The target is an RNA-binding domain-containing protein from Pyrobaculum.

Target sequence: MRVEAVVEVRLTEDKNKVLKALENVFTPTSIEERRGDTGVVLVATCDGSECLEKMRGAIWRQGIQDAARGVISRGIVGEDTVVFSINKQAAYVGVVSFVTEPGESPLGPITFTVRTRDVRQFLDWLAPRTYRGKVYYQAPPPD

Starting nanobody, numbered sequentially along the chain: DVQLVESGGGLVQPGGSLRLSCAASESISIFPVMAWYRQGPGEQRELVAVIRHDGSTSYADSVKGRFTISRDNAKNMVYLLMSNLRPEDTAVYYCNRVWGDPWGQGTQVTVSS

Predicted starting complex, target first:
Amino acid sequence: MRVEAVVEVRLTEDKNKVLKALENVFTPTSIEERRGDTGVVLVATCDGSECLEKMRGAIWRQGIQDAARGVISRGIVGEDTVVFSINKQAAYVGVVSFVTEPGESPLGPITFTVRTRDVRQFLDWLAPRTYRGKVYYQAPPPD
Amino acid sequence: DVQLVESGGGLVQPGGSLRLSCAASESISIFPVMAWYRQGPGEQRELVAVIRHDGSTSYADSVKGRFTISRDNAKNMVYLLMSNLRPEDTAVYYCNRVWGDPWGQGTQVTVSS
Repeated sequence: MRVEAVVEVRLTEDKNKVLKALENVFTPTSIEERRGDTGVVLVATCDGSECLEKMRGAIWRQGIQDAARGVISRGIVGEDTVVFSINKQAAYVGVVSFVTEPGESPLGPITFTVRTRDVRQFLDWLAPRTYRGKVYYQAPPPD
Repeated sequence: DVQLVESGGGLVQPGGSLRLSCAASESISIFPVMAWYRQGPGEQRELVAVIRHDGSTSYADSVKGRFTISRDNAKNMVYLLMSNLRPEDTAVYYCNRVWGDPWGQGTQVTVSS
């Protein structure tokens, strides 16, 4: 499993606060900066399911596994890739809030691209279905 | 802000083809993923195709084998070649750097006999 997280740092933003937002939900092993006309793009990468343990923890603590599953499933492209985005400002305070409508993250989202051999196992691990607010099956981490 | 202008939409019959274009105001080479989305009447905006910086592509199952995404970084252009179009492909099509704001106005594709 390989995870890429992309987030813009606008000219009006504090880069350290954007990095904190990213690191509240993701554990990168490498961060690259790419400079554009309107600011900086941070490209953070990590291999393995451990990259997303913080995000998984936040999703489960917030009790939003069913909602997250719905949003993330809509980002499945092909057999090995899923793409989804979260609100950067919510991530700064340790809250996962998915971006599903234009304008929900006006300074840009944090966007995750996950490449894995088994997208369904990834989804079952990160955001399992619940019944009456409880998880009744815990999938093993994807590879 | 990155400005995005979609074009190339129109009215086509089932089985027809269209080529959509997306012009960006800024170098798209800094974004690892560019994508096409579509939104039908009363529906949520859905991801259709992605292209990565290395040129690799992935497609939603509903369009796989019929649509081809491509990019020209030198021209700051992203394309969507659509073939064998179906009535369910009717939507406003948008390109973006995966939920970036702002969005373009999109280009309407209507598949009707």

All structures and binding effects here are computed estimates that experiments would have to confirm.

## Mutant 1: P32A and R97S

The binder is changed by P32A and R97S, and a large impairment of binding is predicted. In the starting design, our template, CDR1 Pro32 rests on the target's strand residues Glu4, Val6 and Val43, while CDR3 Arg97 forms a salt bridge with target Glu8. Alanine offers less surface and serine has no charge. Either could matter, but the mutant yields no reliable model to inspect.

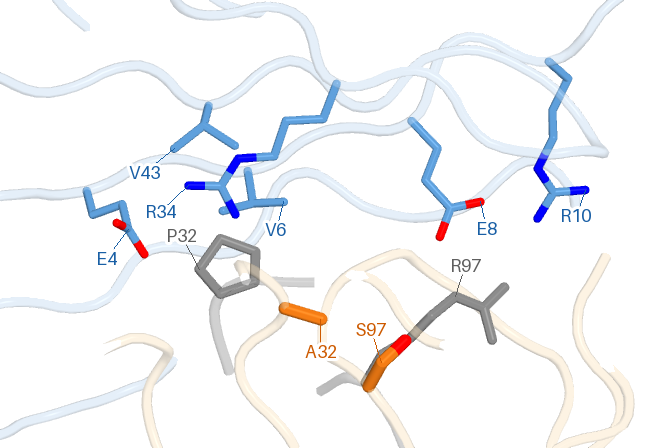
P32A and R97S laid onto the template's pose, with old side chains gray, new ones orange and target residues, including Val6, Glu8 and Val43, blue. Throughout, dashed lines are the polar contacts of just the one model drawn; a bond that most other predictions lack is treated as absent in the text.

## Mutant 2: S58H and D101Y

Relative to the template, S58H with D101Y greatly weakens the predicted association. CDR2 Ser58 lies against target Val77, and CDR3 Asp101 hydrogen-bonds with target Arg10 and the backbone of Gly103. Larger rings may fit poorly at either site, though the mutant cannot be placed with confidence.

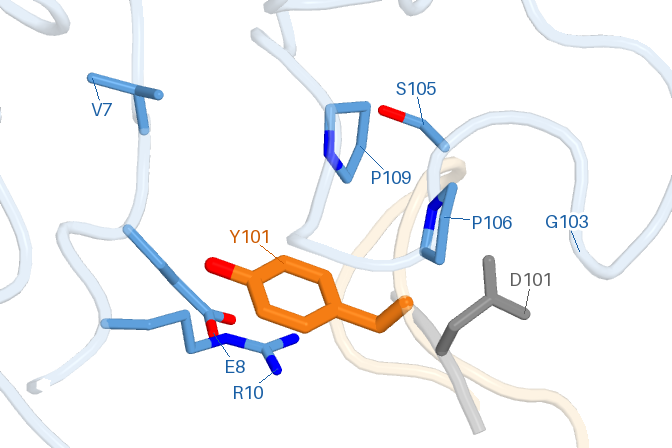
D101Y laid onto the template's pose, near target Arg10, Gly103 and Ser105.

## Mutant 3: E26R and V50F

My read on E26R with V50F is a probable large loss in predicted affinity. CDR1 Glu26 hydrogen-bonds to the backbone of target Asp37. Arginine removes the like-charge pairing there, but gives up that bond and simply leans on target Thr38. In CDR2, Val50 only grazes target Val77, whereas phenylalanine also reaches Thr81 and Val83. The extra bulk may shift the binder, since its Ile30 and Pro32 both lose contacts.

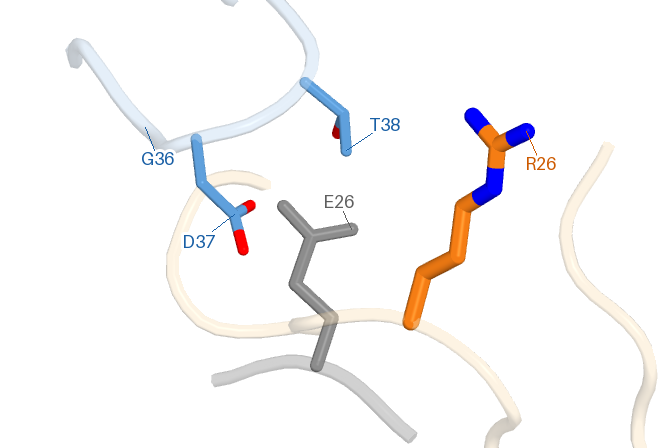
E26R beside target Gly36, Asp37 and Thr38.

## Mutant 4: I30P and D101Q

Applied to the template, I30P with D101Q strongly disfavors binding in the prediction. CDR1 Ile30 covers target Val41 and makes a backbone hydrogen bond to Arg34. Proline, which has no backbone NH, keeps neither contact and meets target Gly36 instead. Binder Gln101 loses the aspartate's hydrogen bonds and only brushes target Pro102, so damage at both sites probably contributes.

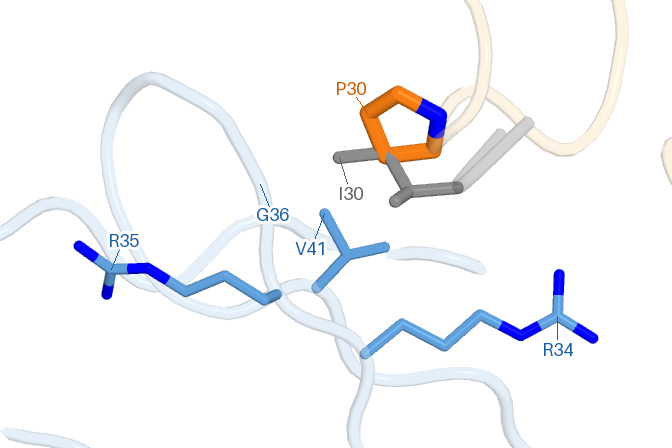
I30P near target Arg34, Gly36 and Val41.

## Mutant 5: G100D

With G100D, what follows is a predicted impairment. CDR3 Gly100 has little contact with target Pro109. Aspartate lies against that proline and forms a salt bridge with target Arg10, but it also sits close to the negative Glu8. Repulsion, along with contacts lost by binder Ile30 and Pro32, may outweigh the gains. A new salt bridge has to be judged together with its neighbors.

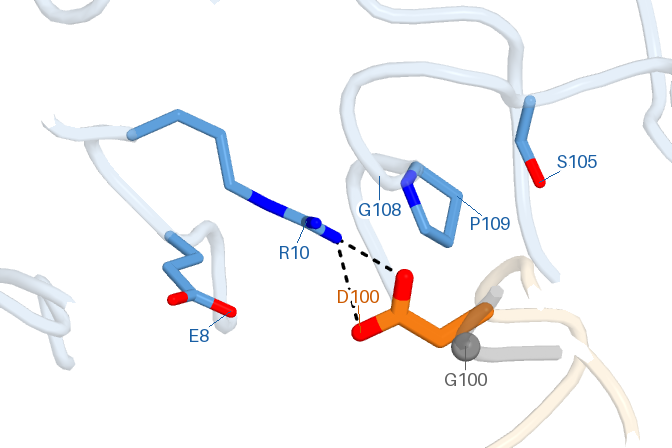
G100D among target Glu8, Arg10 and Pro109.

## Mutant 6: F31Y and D101K

F31Y with D101K leaves the modelled association much weaker than the template's. CDR1 Phe31 sits on target Val41, and tyrosine brings a polar hydroxyl to this nonpolar contact. Lysine reverses the charge of binder Asp101 near target Arg10. That reversal is a plausible culprit, but no dependable complex emerges to check it against.

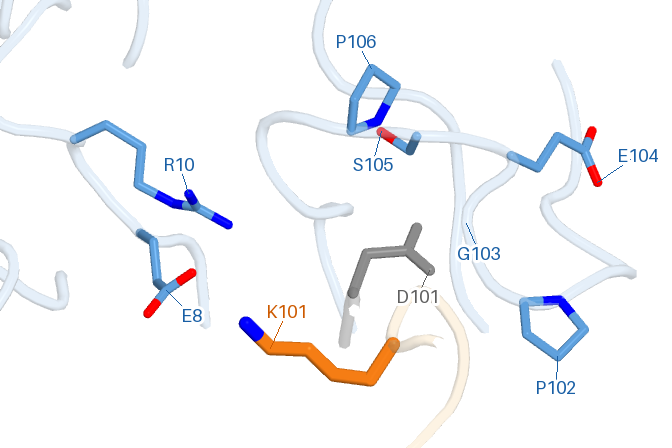
D101K near target Arg10 and the loop from Pro102 to Pro106.

## Mutant 7: V98H and W99Y

For V98H with W99Y, I read a likely steep drop in computed affinity. In CDR3, histidine trades Val98's backbone bond to target Thr111 for hydrogen bonds to Val83 and Ser85. Binder Trp99 spreads across target Ser85 and the loop from Val99 to Pro102, while tyrosine retains only Thr100. The new polar contacts apparently cannot make up for the lost ring surface and looser CDR1 contacts.

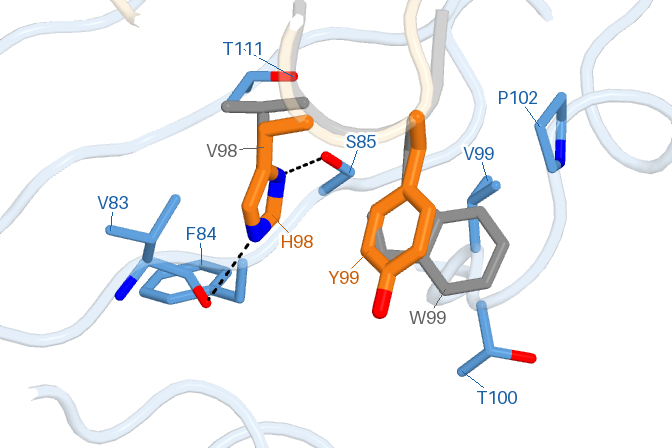
V98H and W99Y with target Val83, Ser85, Thr100, Pro102 and Thr111.

## Mutant 8: V33I and R52F

Applied to the template, V33I with R52F is predicted to favor binding. CDR2 Arg52 hydrogen-bonds to target Thr81 but crowds the like-charged Arg115. Phenylalanine gives up the bond, removes the repulsion and lies against target Thr113 and Arg115. CDR1 residue 33 touches the target only lightly as either valine or isoleucine, so Phe52 is the likelier contributor, though it is not tested alone. Both substitutions enter the template.

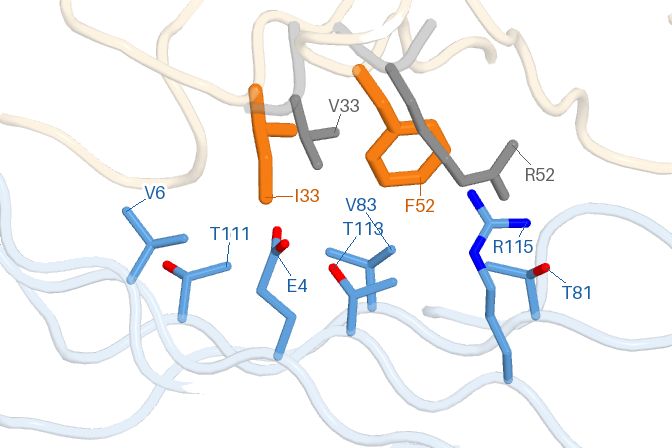
R52F and V33I facing target Val6, Thr81, Thr113 and Arg115.

## Mutant 9: S58A

The binder is changed by S58A, and the computed result is enhancement. Like serine, alanine contacts target Val77, and dropping the hydroxyl probably suits this nonpolar neighbor. Framework Lys64 also gains a salt bridge with target Glu79. Ala58 is carried forward.

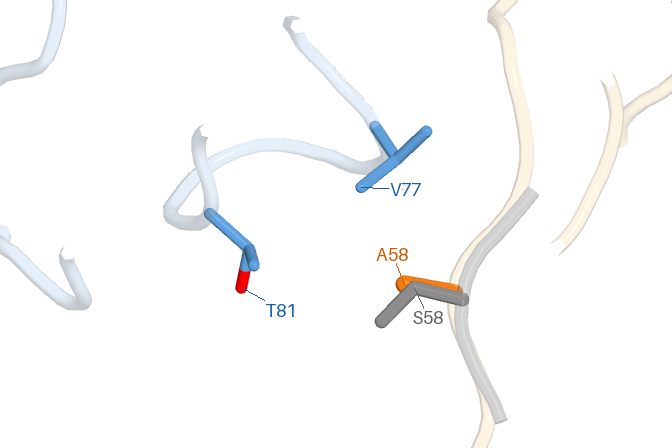
S58A beside target Val77 and Thr81.

## Mutant 10: A58W and V98S

Relative to the template, A58W with V98S sharply weakens the predicted association. Tryptophan puts a large ring where alanine meets target Val77, and serine removes the nonpolar branch that binder Val98 sets against target Val83 and Thr111. No trustworthy binding mode is found. The result fits a preference for a small residue at position 58, although V98S could be responsible too.

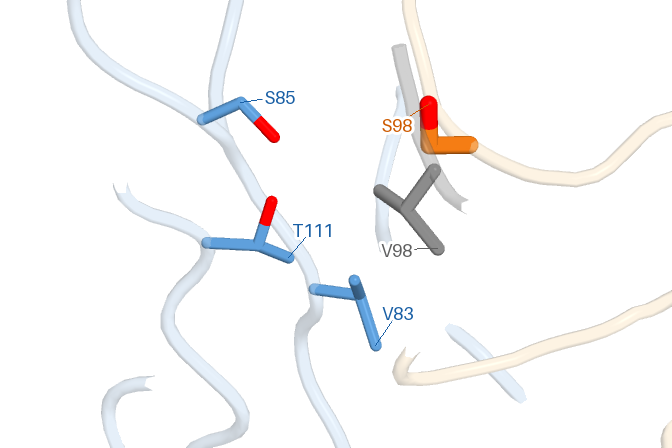
V98S near target Val83, Ser85 and Thr111.

## Mutant 11: P32I and W99F

My read on P32I with W99F is a probable loss in modelled affinity. Isoleucine keeps Pro32's contacts with target Val6 and Val43 and adds Arg34. Phenylalanine still covers target Val99, Thr100 and Glu101, but misses Ser85 and Pro102. As with tyrosine, the smaller ring seems unable to span the surface that tryptophan does.

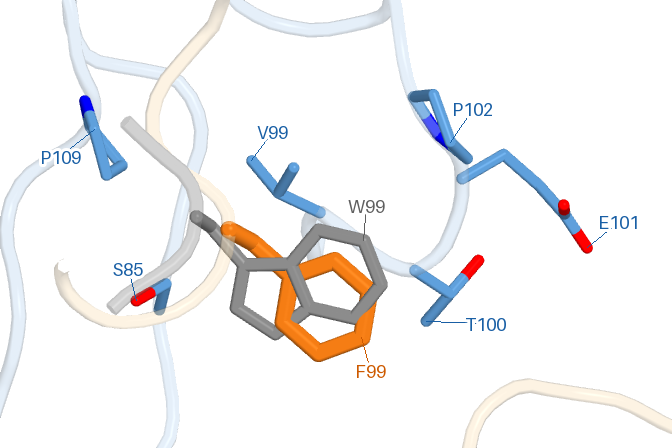
W99F with target Ser85 and the loop from Val99 to Pro102.

## Mutant 12: I33L and R97N

I33L with R97N is computed to disfavor binding heavily. Leucine reduces Ile33's already light contacts to a brush with target Thr113. Asparagine, short and neutral, loses Arg97's salt bridge to target Glu8 and finds no lasting partner. Losing that bridge is the more obvious explanation.

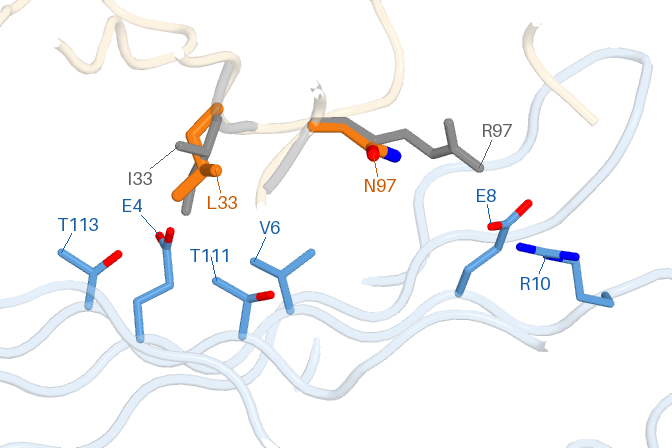
I33L and R97N facing target Glu8, Arg10 and Thr113.

## Mutant 13: S29P and T57S

The binder is changed by S29P and T57S, and enhancement is predicted. CDR1 residue 29 only skims target Arg34 before and after, and CDR2 residue 57 makes no consistent contact, so local contacts do not explain the gain. Proline may stiffen CDR1. Farther away, binder Val98 and Asp101 gain hydrogen bonds to target Ser85 and Glu104, respectively, while binder Ser56 loses one to target Arg115. Both substitutions join the template.

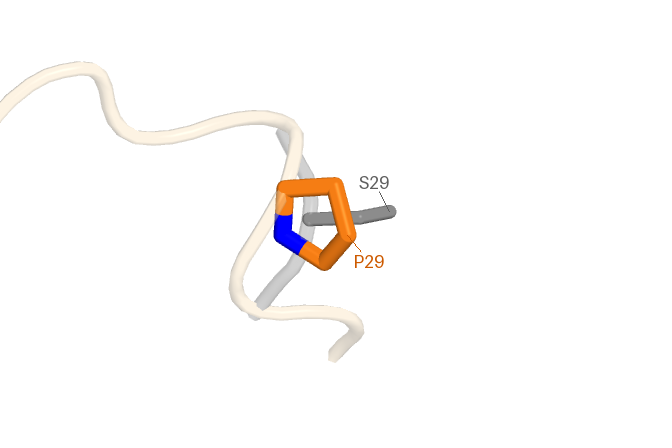
S29P, with no target residue close enough to be drawn.

## Mutant 14: R97Y and V98I

Relative to the template, R97Y with V98I weakens the computed association. Tyrosine replaces the salt bridge to target Glu8 with a hydrogen bond. Isoleucine preserves Val98's backbone bonds to target Ser85 and Thr111 but loses contact with Phe84. A neutral partner for Glu8 may be inadequate, even though it relieves the like-charge pairing with target Arg10.

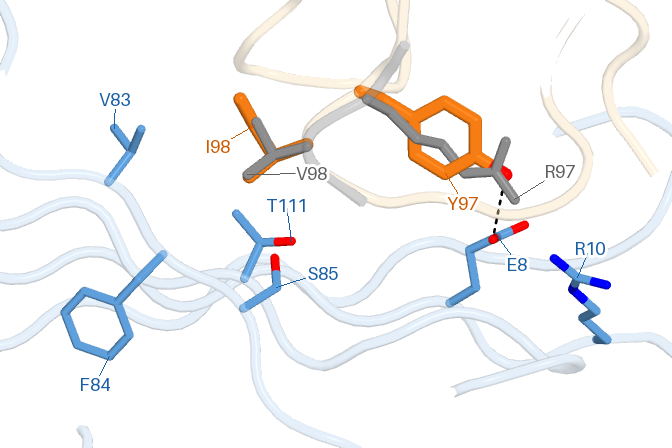
R97Y and V98I near target Glu8, Phe84, Ser85 and Thr111.

## Mutant 15: P29E and V50M

I read P29E with V50M as a probable large loss in predicted affinity. Glutamate, like proline, hardly reaches target Arg34 and forms no salt bridge. Methionine moves binder residue 50's contact from target Val77 to Val83, and binder Val98 loses its backbone bonds to the target. As with phenylalanine, a larger residue at 50 may displace the binder, though losing the proline could also count.

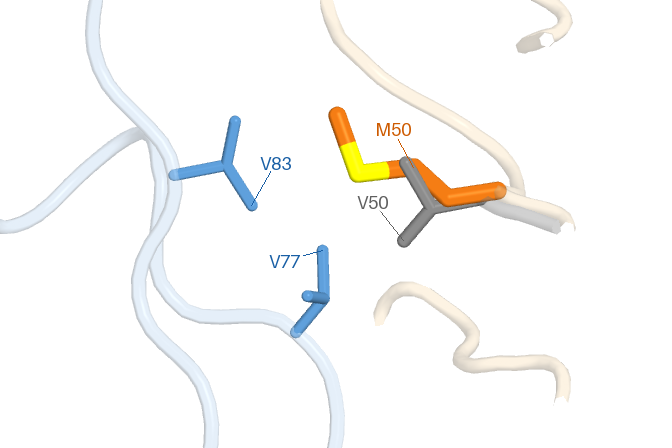
V50M near target Val77 and Val83.

## Mutant 16: H53S and G100A

Applied to the template, H53S with G100A favors binding in the model. CDR2 residue 53 remains at the fringe of target Arg34. Alanine settles against target Pro109 without the charge that aspartate brought near Glu8. Binder Trp99 and Asp101 gain backbone bonds to target Ser105, while binder Val98 loses its bond to Thr111. The new methyl group is a plausible source of the gain, though the substitutions are not separated. Both are kept.

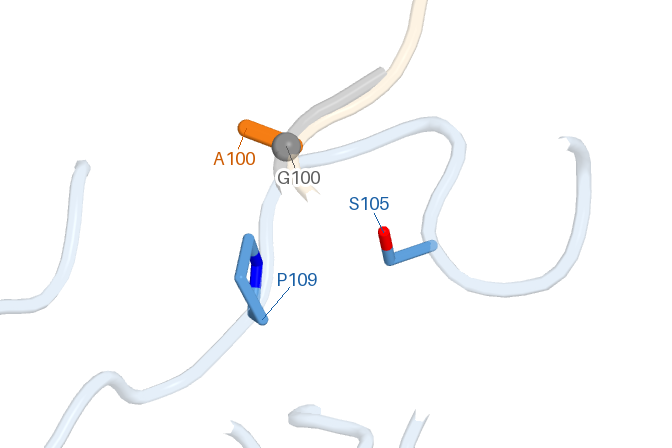
G100A beside target Ser105 and Pro109.

## What the predictions favor

The best design carries S29P, V33I, R52F, H53S, T57S, S58A and G100A. Its interface is modelled with confidence, and it is predicted to bind far better than the starting nanobody.

Final sequence: DVQLVESGGGLVQPGGSLRLSCAASESIPIFPIMAWYRQGPGEQRELVAVIFSDGSSAYADSVKGRFTISRDNAKNMVYLLMSNLRPEDTAVYYCNRVWADPWGQGTQVTVSS

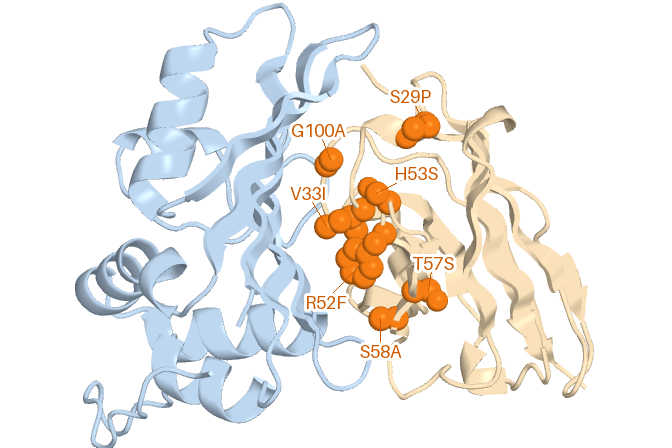
The final complex, with the target pale blue, the binder pale orange and the side chains that differ from the start as orange spheres.

Most substitutions come in pairs, so these preferences are largely inferred. In CDR3, the predictions favor positive Arg97 opposite target Glu8, compact Val98 on Thr111, and the broad ring of Trp99 across the target's Val99 to Pro102 loop. They also favor small, neutral Ala100 against target Pro109, and Asp101 bonding to the target backbone from Gly103 to Ser105.

In CDR1, nonpolar Ile30, Phe31 and Pro32 suit the target's Val6, Val41 and Val43, while Glu26 hydrogen-bonds to the target's Asp37 and Thr38. In CDR2, an uncharged ring at 52 suits target Thr113 and Arg115, and alanine at 58 suits Val77. Binder Tyr59 and Lys64 secure the same target loop through a backbone bond to Gly78 and a salt bridge to Glu79.

The predictions argue against bulk at binder positions 50 and 58, a negative charge at 100, a smaller ring at 99, and replacing Arg97 or Asp101.